# Side-chain substitutions in a minibinder modeled against a chloramphenicol acetyltransferase

## Sequences and site

Target, a chloramphenicol acetyltransferase from Methanosarcinaceae (possibly a single domain): MKTLRKLKKKVLKYFAKNLPCCSLRIFMYKNCGYKIGKHTYIAEGLTIAEKLEDTDNLRIGDRVAIGPNVTLLTSSDPNNSRIKPYVKIQRGRIVIEDDAWLGAGSIIMPEIRIGRGAVVGAGSVVTKNVDPYHIVAGVPAKTIKKVEMP

Starting binder, 68 residues: SELLRLIADILMSFLDSYARSLERDGDDGDSASGSEARRLRRFLRSAPSMSPREQLRAFFAFAYRERR

Structure prediction before any mutation:
């Protein structure tokens, strides 16, 4: 069953990434085993770079907005590179808390938590956790201001 | 090919599950979901007469028309 499960996941991810329908996209991702909350929007082009056999490696809360062409890396591995014994392999769950907003083309590194209501600027590379309601941008992303809420 | 048939079969089975989900929402009063379910069911009824390649092509065409 492991091989068929992996194939189903690959098929669903491919269609979810490339189809224009948000509600179908979310339903496909949920059937890949990702935890996705209510009223969350995911645009086209999402890349989830992962070990396909991993489960529970991506959690997305309620009312999250993910812009087009975002990349979520839950695994980063130099594979057959001769440097592999000399570098630390990064692999771990990404958590995107409620009301977070990921700008188009942003990249989230392994093991990162994006806090409640946090905003990631378009094209940013997030290498450290983002505190709730912080707005981060850049490569590497840094806090530039905070969301003001009553 | 056998791989293409398997991919198409996975997709068709998944779409049936999605249609059931839309039908439940429609039964609960969401008329937009009910309308989408009926359109998806129309596609699904036509699919058995198609080859795997035709099914995939037709599905992408269907999905493009449904983009909302």
């Amino acid at each position: 069953m492991k091989t068929l499960r992996k194939l189903k996941k690959k098929v669903l991810k491919y269609f979810a990434k490339n189809l224009p329908c948000c509600s179908l996209r979310i339903f496909m991702y949920k059937n890949c085993g990702y935890k996705i909350g209510k009223h969350t929007y995911i645009a086209e082009g999402l890349t989830i770079a992962e070990k396909l056999e991993d489960t529970d490696n991506l959690r997305i809360g309620d009312r999250v907005a993910i812009g087009p062409n975002v990349t979520l890396l839950t695994s980063s591995d130099p594979n057959n590179s001769r440097i592999k014994p000399y570098v630390k392999i990064q692999r771990g769950r990404i958590v995107i808390e409620d009301d977070a907003w990921l700008g188009a083309g942003s990249i989230i590194m392994p093991e990162i938590r994006i806090g409640r209501g946090a905003v990631v600027g378009a094209g940013s590379v997030v290498t450290k956790n983002v505190d709730p309601y912080h707005i981060v941008a850049g490569v590497p992303a840094k806090t530039i201001k905070k969301v003001e809420m009553p | 090919s056998e791989l293409l048939r398997l991919i198409a079969d996975i997709l068709m089975s998944f779409l049936d599950s999605y249609a059931r989900s839309l039908e439940r929402d429609g039964d609960d009063g969401d008329s937009a979901s009910g309308s989408e379910a009926r359109r998806l069911r129309r596609f699904l009824r036509s699919a058995p007469s198609m080859s795997p390649r035709e099914q995939l092509r037709a599905f992408f065409a269907f999905a493009y028309r449904e983009r909302r």

The site lay near the target's N-terminus. It comprised helical residues L4, L7, K8, V11, L12, F15, N18, S23, L24, F27 and M28, together with a loop formed by L19, P20 and C21. The binder met this largely hydrophobic surface with its helices 1 and 3.

All complexes described here were modeled, and the binding outcomes are predictions drawn from them, not measurements. Each variant was built on and compared with the template, meaning the best design up to that point. Residues belong to the binder unless marked as the target's.

## Helix 3 against target F15 and L19

The predicted consequence of L56D for complex formation was a large loss. L56, in helix 3, had rested against target F15, and with aspartate there the binder could not be placed reliably. A short, charged side chain is a poor partner for a phenyl ring, and the cost of burying it probably explains the result. Leucine was retained.

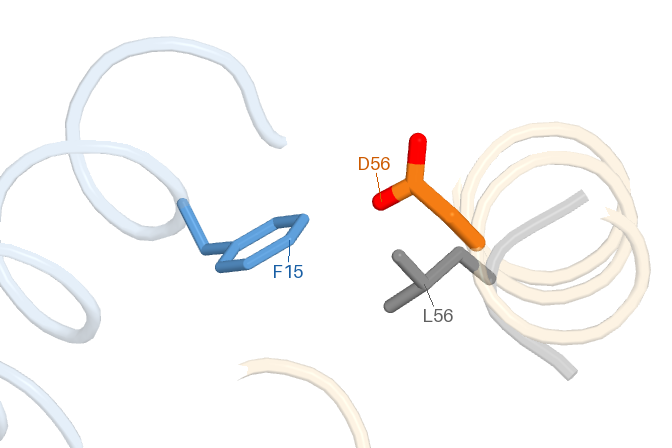
L56D beside target F15, with the old side chain in gray, the new one in orange and target residues in blue. The close-ups each come from a single predicted structure, whose polar contacts are dashed; a bond that most other predictions lack is treated as absent in the text.

When F60M was computed against the template, the outcome was essentially flat. One turn further along helix 3, methionine reached target F15 and L19 just as phenylalanine had, and neighboring F59 picked up a contact with target F15. A flexible nonpolar chain could evidently stand in for the ring, but the template was left unchanged.

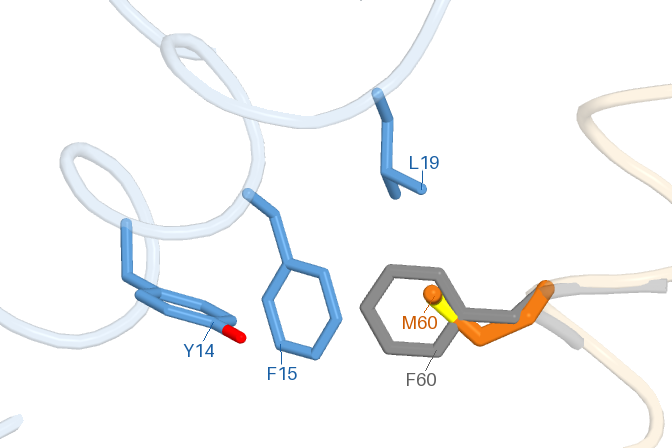
F60M with target Y14, F15 and L19.

## Helices 1 and 3 across the hydrophobic surface

With F14V, Y18F, E66Q and R67H included, the binder was predicted to outbind the template. In helix 1, V14 kept the contacts of F14 with target L12 and F27 but gave up target M28 and N31. F18 lost the tyrosine's hydrogen bond to target S23 while lying against target S23, L24 and F27. In helix 3, H67 stayed on target P20 and added a hydrogen bond to its backbone, and Q66 lost the glutamate's marginal contact with target C21.

Elsewhere, Y64 formed a hydrogen bond to the backbone of target N18, and S17 replaced S21 against target F27. The binder may have settled into a better fit, although no single substitution could be credited. All four were carried forward.

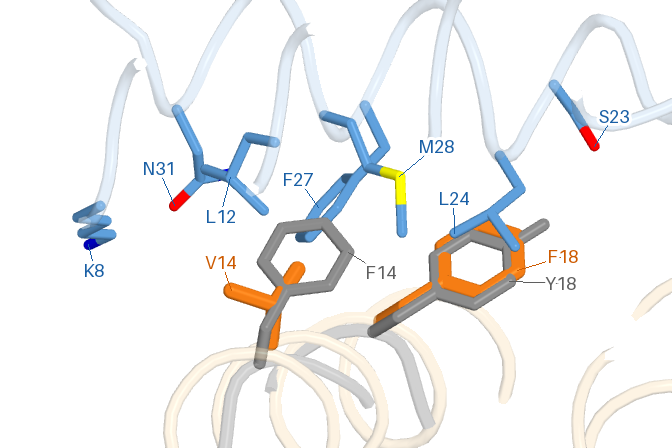
F14V and Y18F with target K8, L12, S23, L24, F27, M28 and N31.

The binder bearing L3F and L11W greatly underperformed the template in the prediction. In helix 1, L3 had contacted target L7, and L11 had contacted target F15. With both leucines enlarged to aromatic residues, no dependable complex emerged. Crowding was a plausible cause, particularly from a tryptophan in the middle of the interface, but the two effects were not separated. Both leucines stayed.

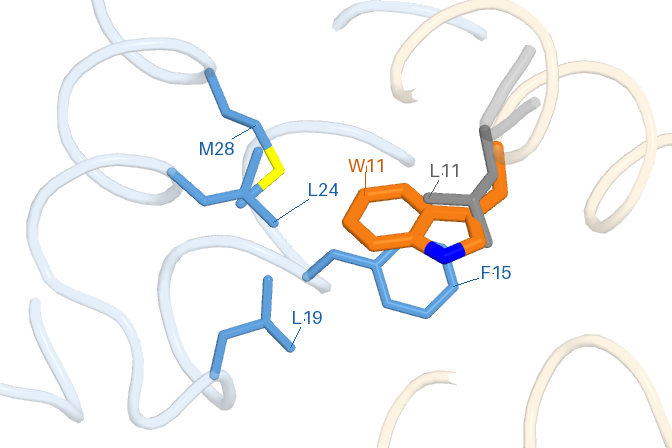
L11W with target F15, L19, L24 and M28.

For F60M, now made on the four-substitution template, the model expected binding to rise. M60 again touched target F15 and L19, the same partners as F60, so the contacts did not explain the gain. Because this substitution had been neutral in the starting binder, its value seemed to depend on its surroundings; a flexible chain may have suited the adjusted interface better than a rigid ring. M60 entered the template.

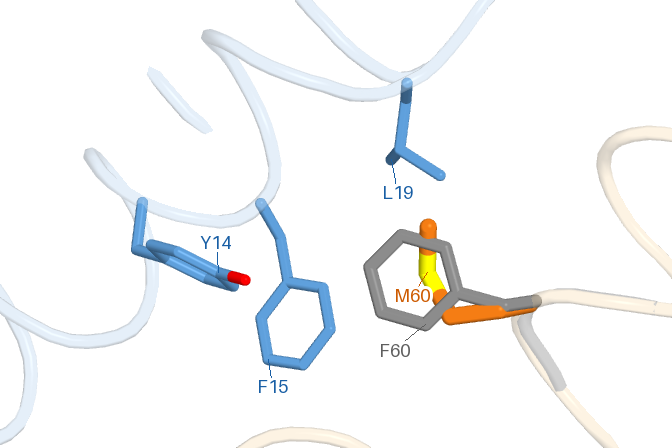
F60M with target Y14, F15 and L19.

Together, V14A, F59Q, M60Y and H67M had a strongly unfavorable predicted effect on complex formation. No credible binding mode remained. The substitutions shortened the side chain facing target L12 and F27, put an amide where F59 had covered target L19 and L24, introduced a phenol beside target F15 and L19, and removed the hydrogen bond to target P20. Any of these could have contributed, and none was kept.

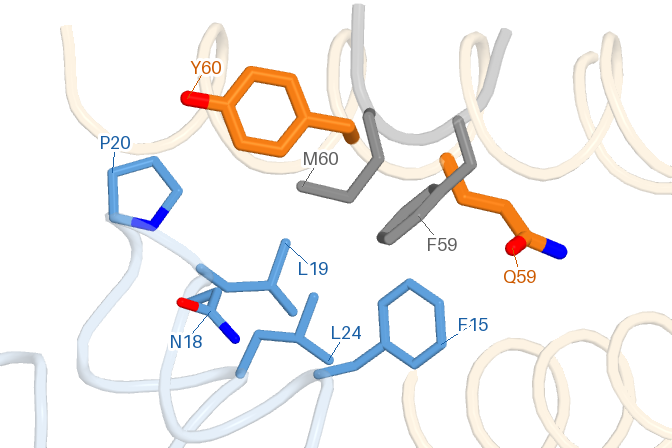
M60Y and F59Q with target F15, N18, L19, P20 and L24.

Computed against the template, H67I was strongly negative for binding. H67, near the end of helix 3, had both leaned on target P20 and hydrogen-bonded to its backbone; the isoleucine variant had no well-defined position on the target. Isoleucine cannot donate a side-chain hydrogen bond, and its branched shape may have fitted poorly. Since the original arginine had been accommodated without that bond, shape or polarity probably mattered as well. Histidine remained.

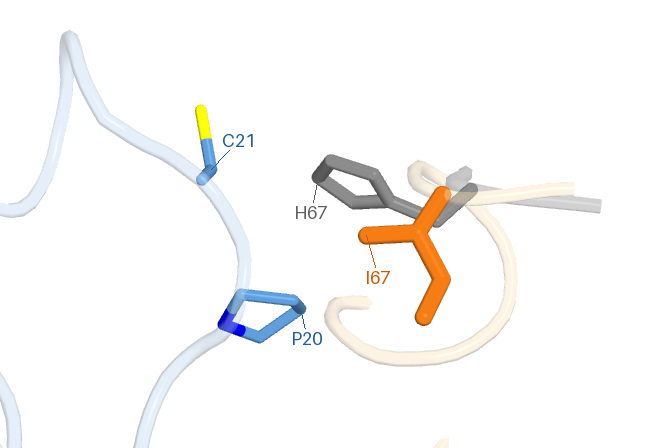
H67I with target P20 and C21.

## Helix 1 beside target F27

With F18V in place, the binder was expected to fall far short of the template. The F18 ring had spanned target S23, L24 and F27, and after its removal the model found no convincing complex. Valine is also hydrophobic, but probably lacked the reach and broad face that phenylalanine and tyrosine had offered this patch. The substitution was dropped.

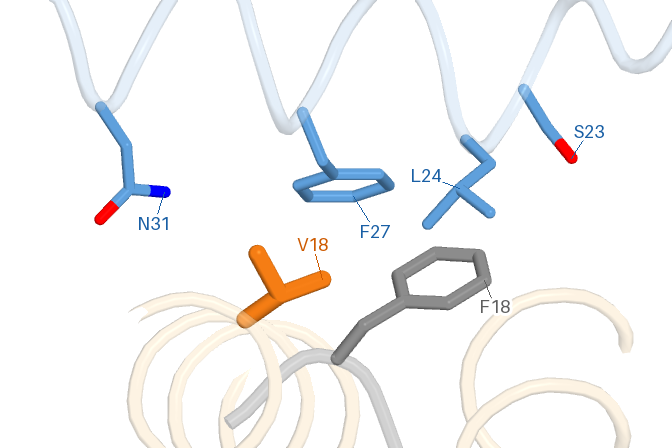
F18V with target S23, L24, F27 and N31.

The variant bearing S17G and R68N was predicted to outperform the template. S17 had lain against target F27, whereas G17 only grazed it. Position 68, at the C-terminus, had no stable target contact as either arginine or asparagine. Removing the serine hydroxyl may have eased the approach to the target's ring, but the contacts gave no clear explanation and neither change was tested alone. Both joined the template.

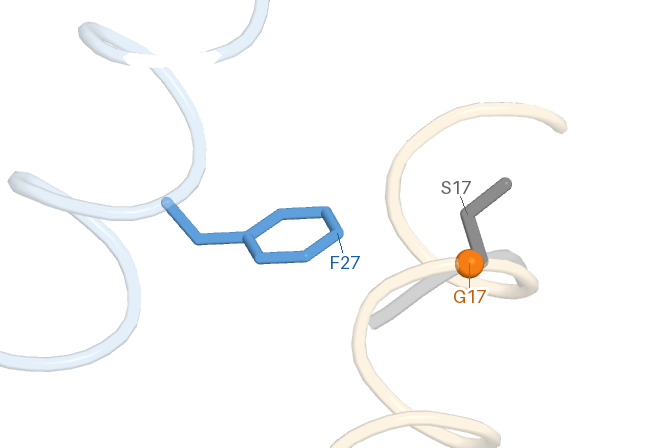
S17G beside target F27.

For V14F, the model expected binding to fall sharply. V14 had fitted against target L12 and F27, and restoring the original phenylalanine left the binder without a reliable placement. That ring had been accommodated in the starting design, where it also reached target M28 and N31. The intervening substitutions had presumably produced an arrangement with less room for it, so valine was kept.

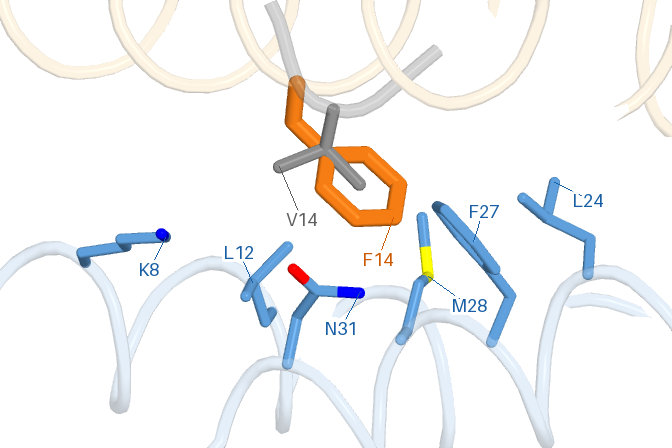
V14F with target K8, L12, L24, F27, M28 and N31.

The computed consequence of pairing F18V with E36Q was a large loss of binding. E36, in helix 2, had only brushed target C21 and S23, while F18 had covered target S23, L24 and F27. Again no trustworthy complex was obtained. Given the earlier result for F18V alone, loss of the ring was the likely cause, and neutralizing E36 did not offset it. The template stood.

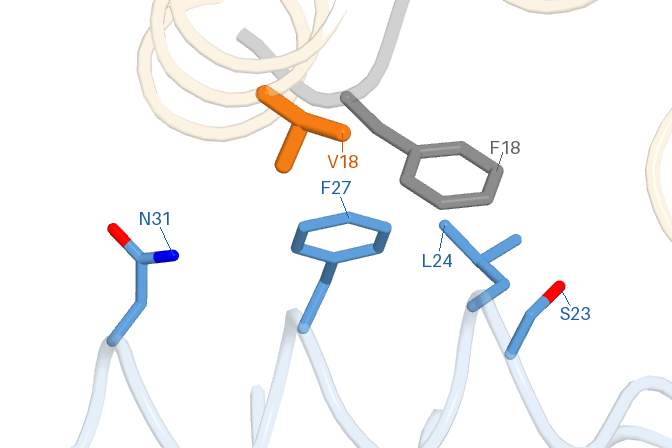
F18V with target S23, L24, F27 and N31.

## The target's P20 loop and the flanking helices

Set against the template, the combination of L11I, E36D, A63V and Y64K was computed to be strongly negative for binding. Some contacts grew: I11 added target V11 to target F15, and V63 pressed on target L19 and P20, which alanine had scarcely reached. However, K64 lost both the tyrosine's hydrogen bond to the backbone of target N18 and its contact with target P20. D36 drew away from the target, and L6 left target L4. The added nonpolar contacts apparently could not compensate, or were themselves strained. The variant was discarded.

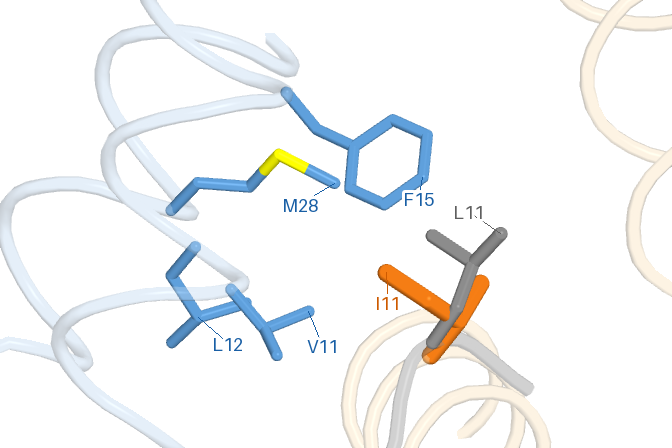
L11I with target V11, L12, F15 and M28.

Carrying L3A, F18W, S21A and E36Q, the binder was predicted to bind less well than the template. W18 kept the phenylalanine's partners, extended to target C21 and hydrogen-bonded to target S23. A3, however, no longer reached target L7. A21 remained marginal at target F27, and Q36 retained only a faint contact with target C21. A larger aromatic residue could thus be placed at position 18, but its cost or benefit could not be separated from the shortening at position 3. None of the four was adopted.

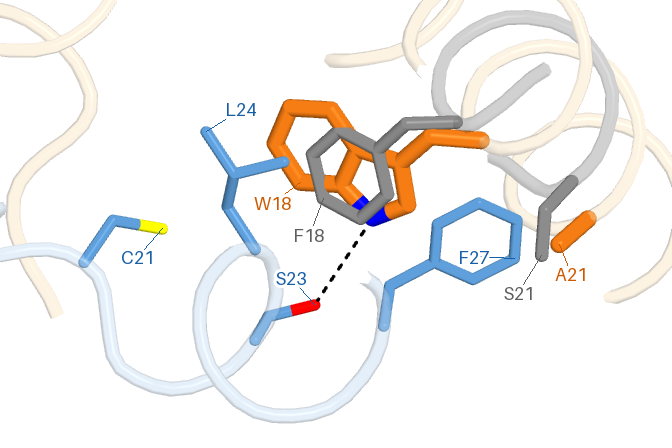
F18W and S21A with target C21, S23, L24 and F27.

For A63G, the model expected a steep fall in binding. A63 had made only light contact with target L19 and P20, and glycine retained just the latter. Neighboring Y64 also lost its hydrogen bond to the backbone of target N18. Glycine tends to destabilize helices, so the alanine may have helped hold this part of helix 3 in position against the loop. It was retained.

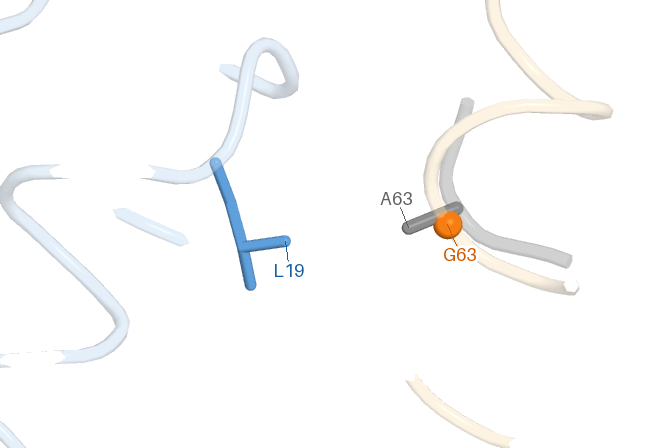
A63G beside target L19.

The binder bearing I10L fell well below the template in predicted binding. In helix 1, I10 had contacted target L7, K8 and V11, whereas leucine kept the first two and lost target V11. The two side chains have the same size and similar hydrophobicity, which suggested that the position of the branch determined the fit. Isoleucine stayed.

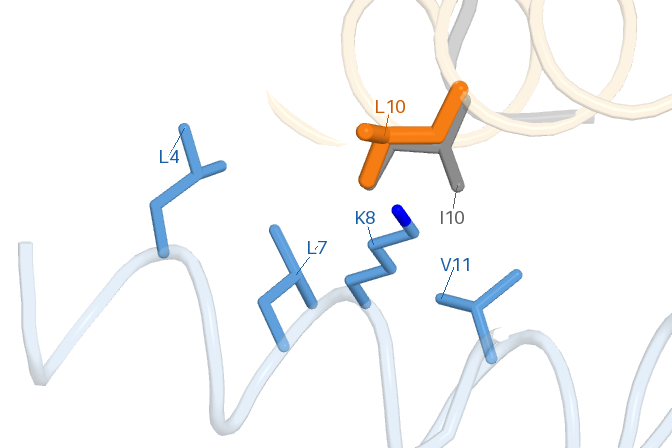
I10L with target L4, L7, K8 and V11.

The joint predicted effect of L15V, F18E, E36K and M60L on complex formation was a large loss. The model could not settle on a bound arrangement. L15 had contacted target L24 and was now shorter, the charge at peripheral position 36 was reversed, and a branched chain replaced methionine against target F15 and L19. Exchanging the F18 ring for a carboxylate next to target L24 and F27 was a likely liability, though it was not isolated. The template was unchanged.

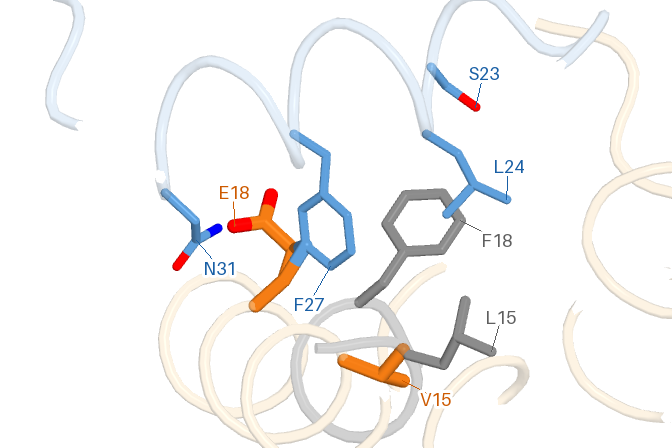
F18E and L15V with target S23, L24, F27 and N31.

The computed outcome for I7T, A61P, A63G and Y64L was negative relative to the template. T7 still met target V11, P61 had no lasting target contact, and G63 skimmed target L19, P20 and C21. L64 stayed on target P20 but could not make the hydrogen bond to target N18. I10 gained target L12, while L6 lost target L4 and M60 lost target L19. Proline and glycine may have loosened helix 3, yet the decline was smaller than for A63G alone, for reasons the contacts did not reveal. The set was not carried forward.

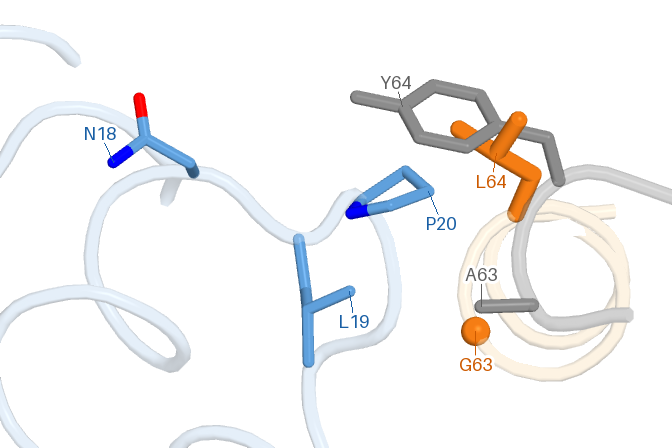
Y64L and A63G with target N18, L19 and P20.

With A63G and Y64Q included, the binder was expected to trail the template by a wide margin. No dependable complex was found. Glutamine can form hydrogen bonds, but it lacks the length and flat ring with which tyrosine had reached the backbone of target N18 while resting on target P20. Since A63G alone had been highly unfavorable, the glutamine's own share was uncertain. Neither was kept.

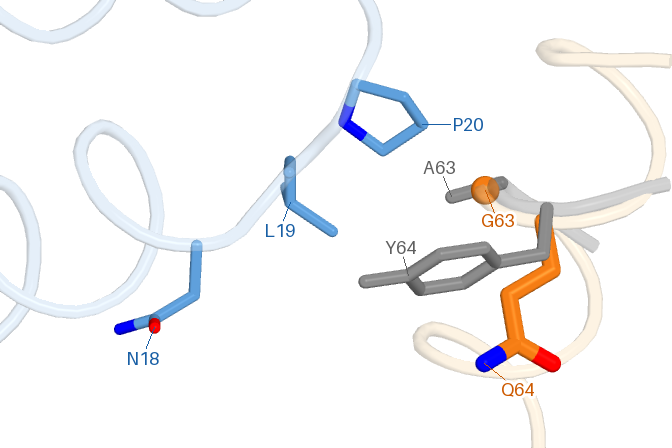
Y64Q and A63G with target N18, L19 and P20.

The variant bearing L15I, F18N, F59N and Y64F was predicted to underperform the template severely. It, too, lacked a well-defined binding mode. L15, F18 and F59 had all converged on target L24, and the substitutions reshaped the first and turned the other two into small polar residues. F64 also lacked the hydroxyl that had bonded to target N18. Loss of hydrophobic cover was a plausible explanation, but individual contributions were unresolved. The template was retained.

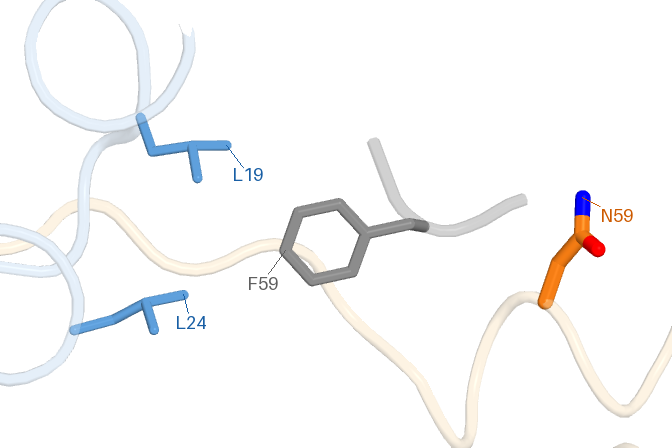
F59N with target L19 and L24, the variant being laid onto the earlier design's pose.

## The interface as a whole

The best design overall carried F14V, S17G, Y18F, F60M, E66Q, R67H and R68N. It was predicted to bind far better than the starting binder, and its interface was modeled with confidence.

Final binder: SELLRLIADILMSVLDGFARSLERDGDDGDSASGSEARRLRRFLRSAPSMSPREQLRAFMAFAYRQHN

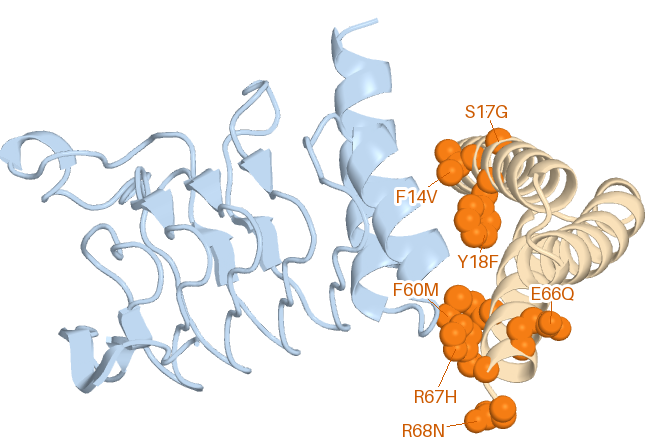
The whole final complex, with the target in pale blue, the binder in pale orange and side chains that differ from the start as orange spheres.

The predictions favored a closely fitted hydrophobic face on helix 1. L3, L6, I7 and I10 covered the stretch from target L4 to V11, while L11 met target F15 and L15 met target L24. The best-supported preferences were isoleucine over leucine at position 10, compact valine at 14 in the final setting, and an aromatic ring at 18 against target S23, L24 and F27.

On helix 3, they favored nonpolar residues around target F15, L19 and L24: leucine at 56, phenylalanine at 59 and, once the other changes were present, methionine at 60. At the target loop they favored alanine at 63, histidine at 67 against target P20, and tyrosine at 64, which bridged target P20 and the backbone of target N18. The H67 hydrogen bond was absent from the final model, and the preferences for F59 and Y64 rested on variants with several substitutions.

The predictions disfavored aspartate at 56, valine at 18, renewed bulk at 14, glycine at 63 and isoleucine at 67. Variants that put polar residues at 18 or 59 also fared poorly. Overall, modeled binding depended more on the shape and placement of each side chain than on adding bulk or contacts.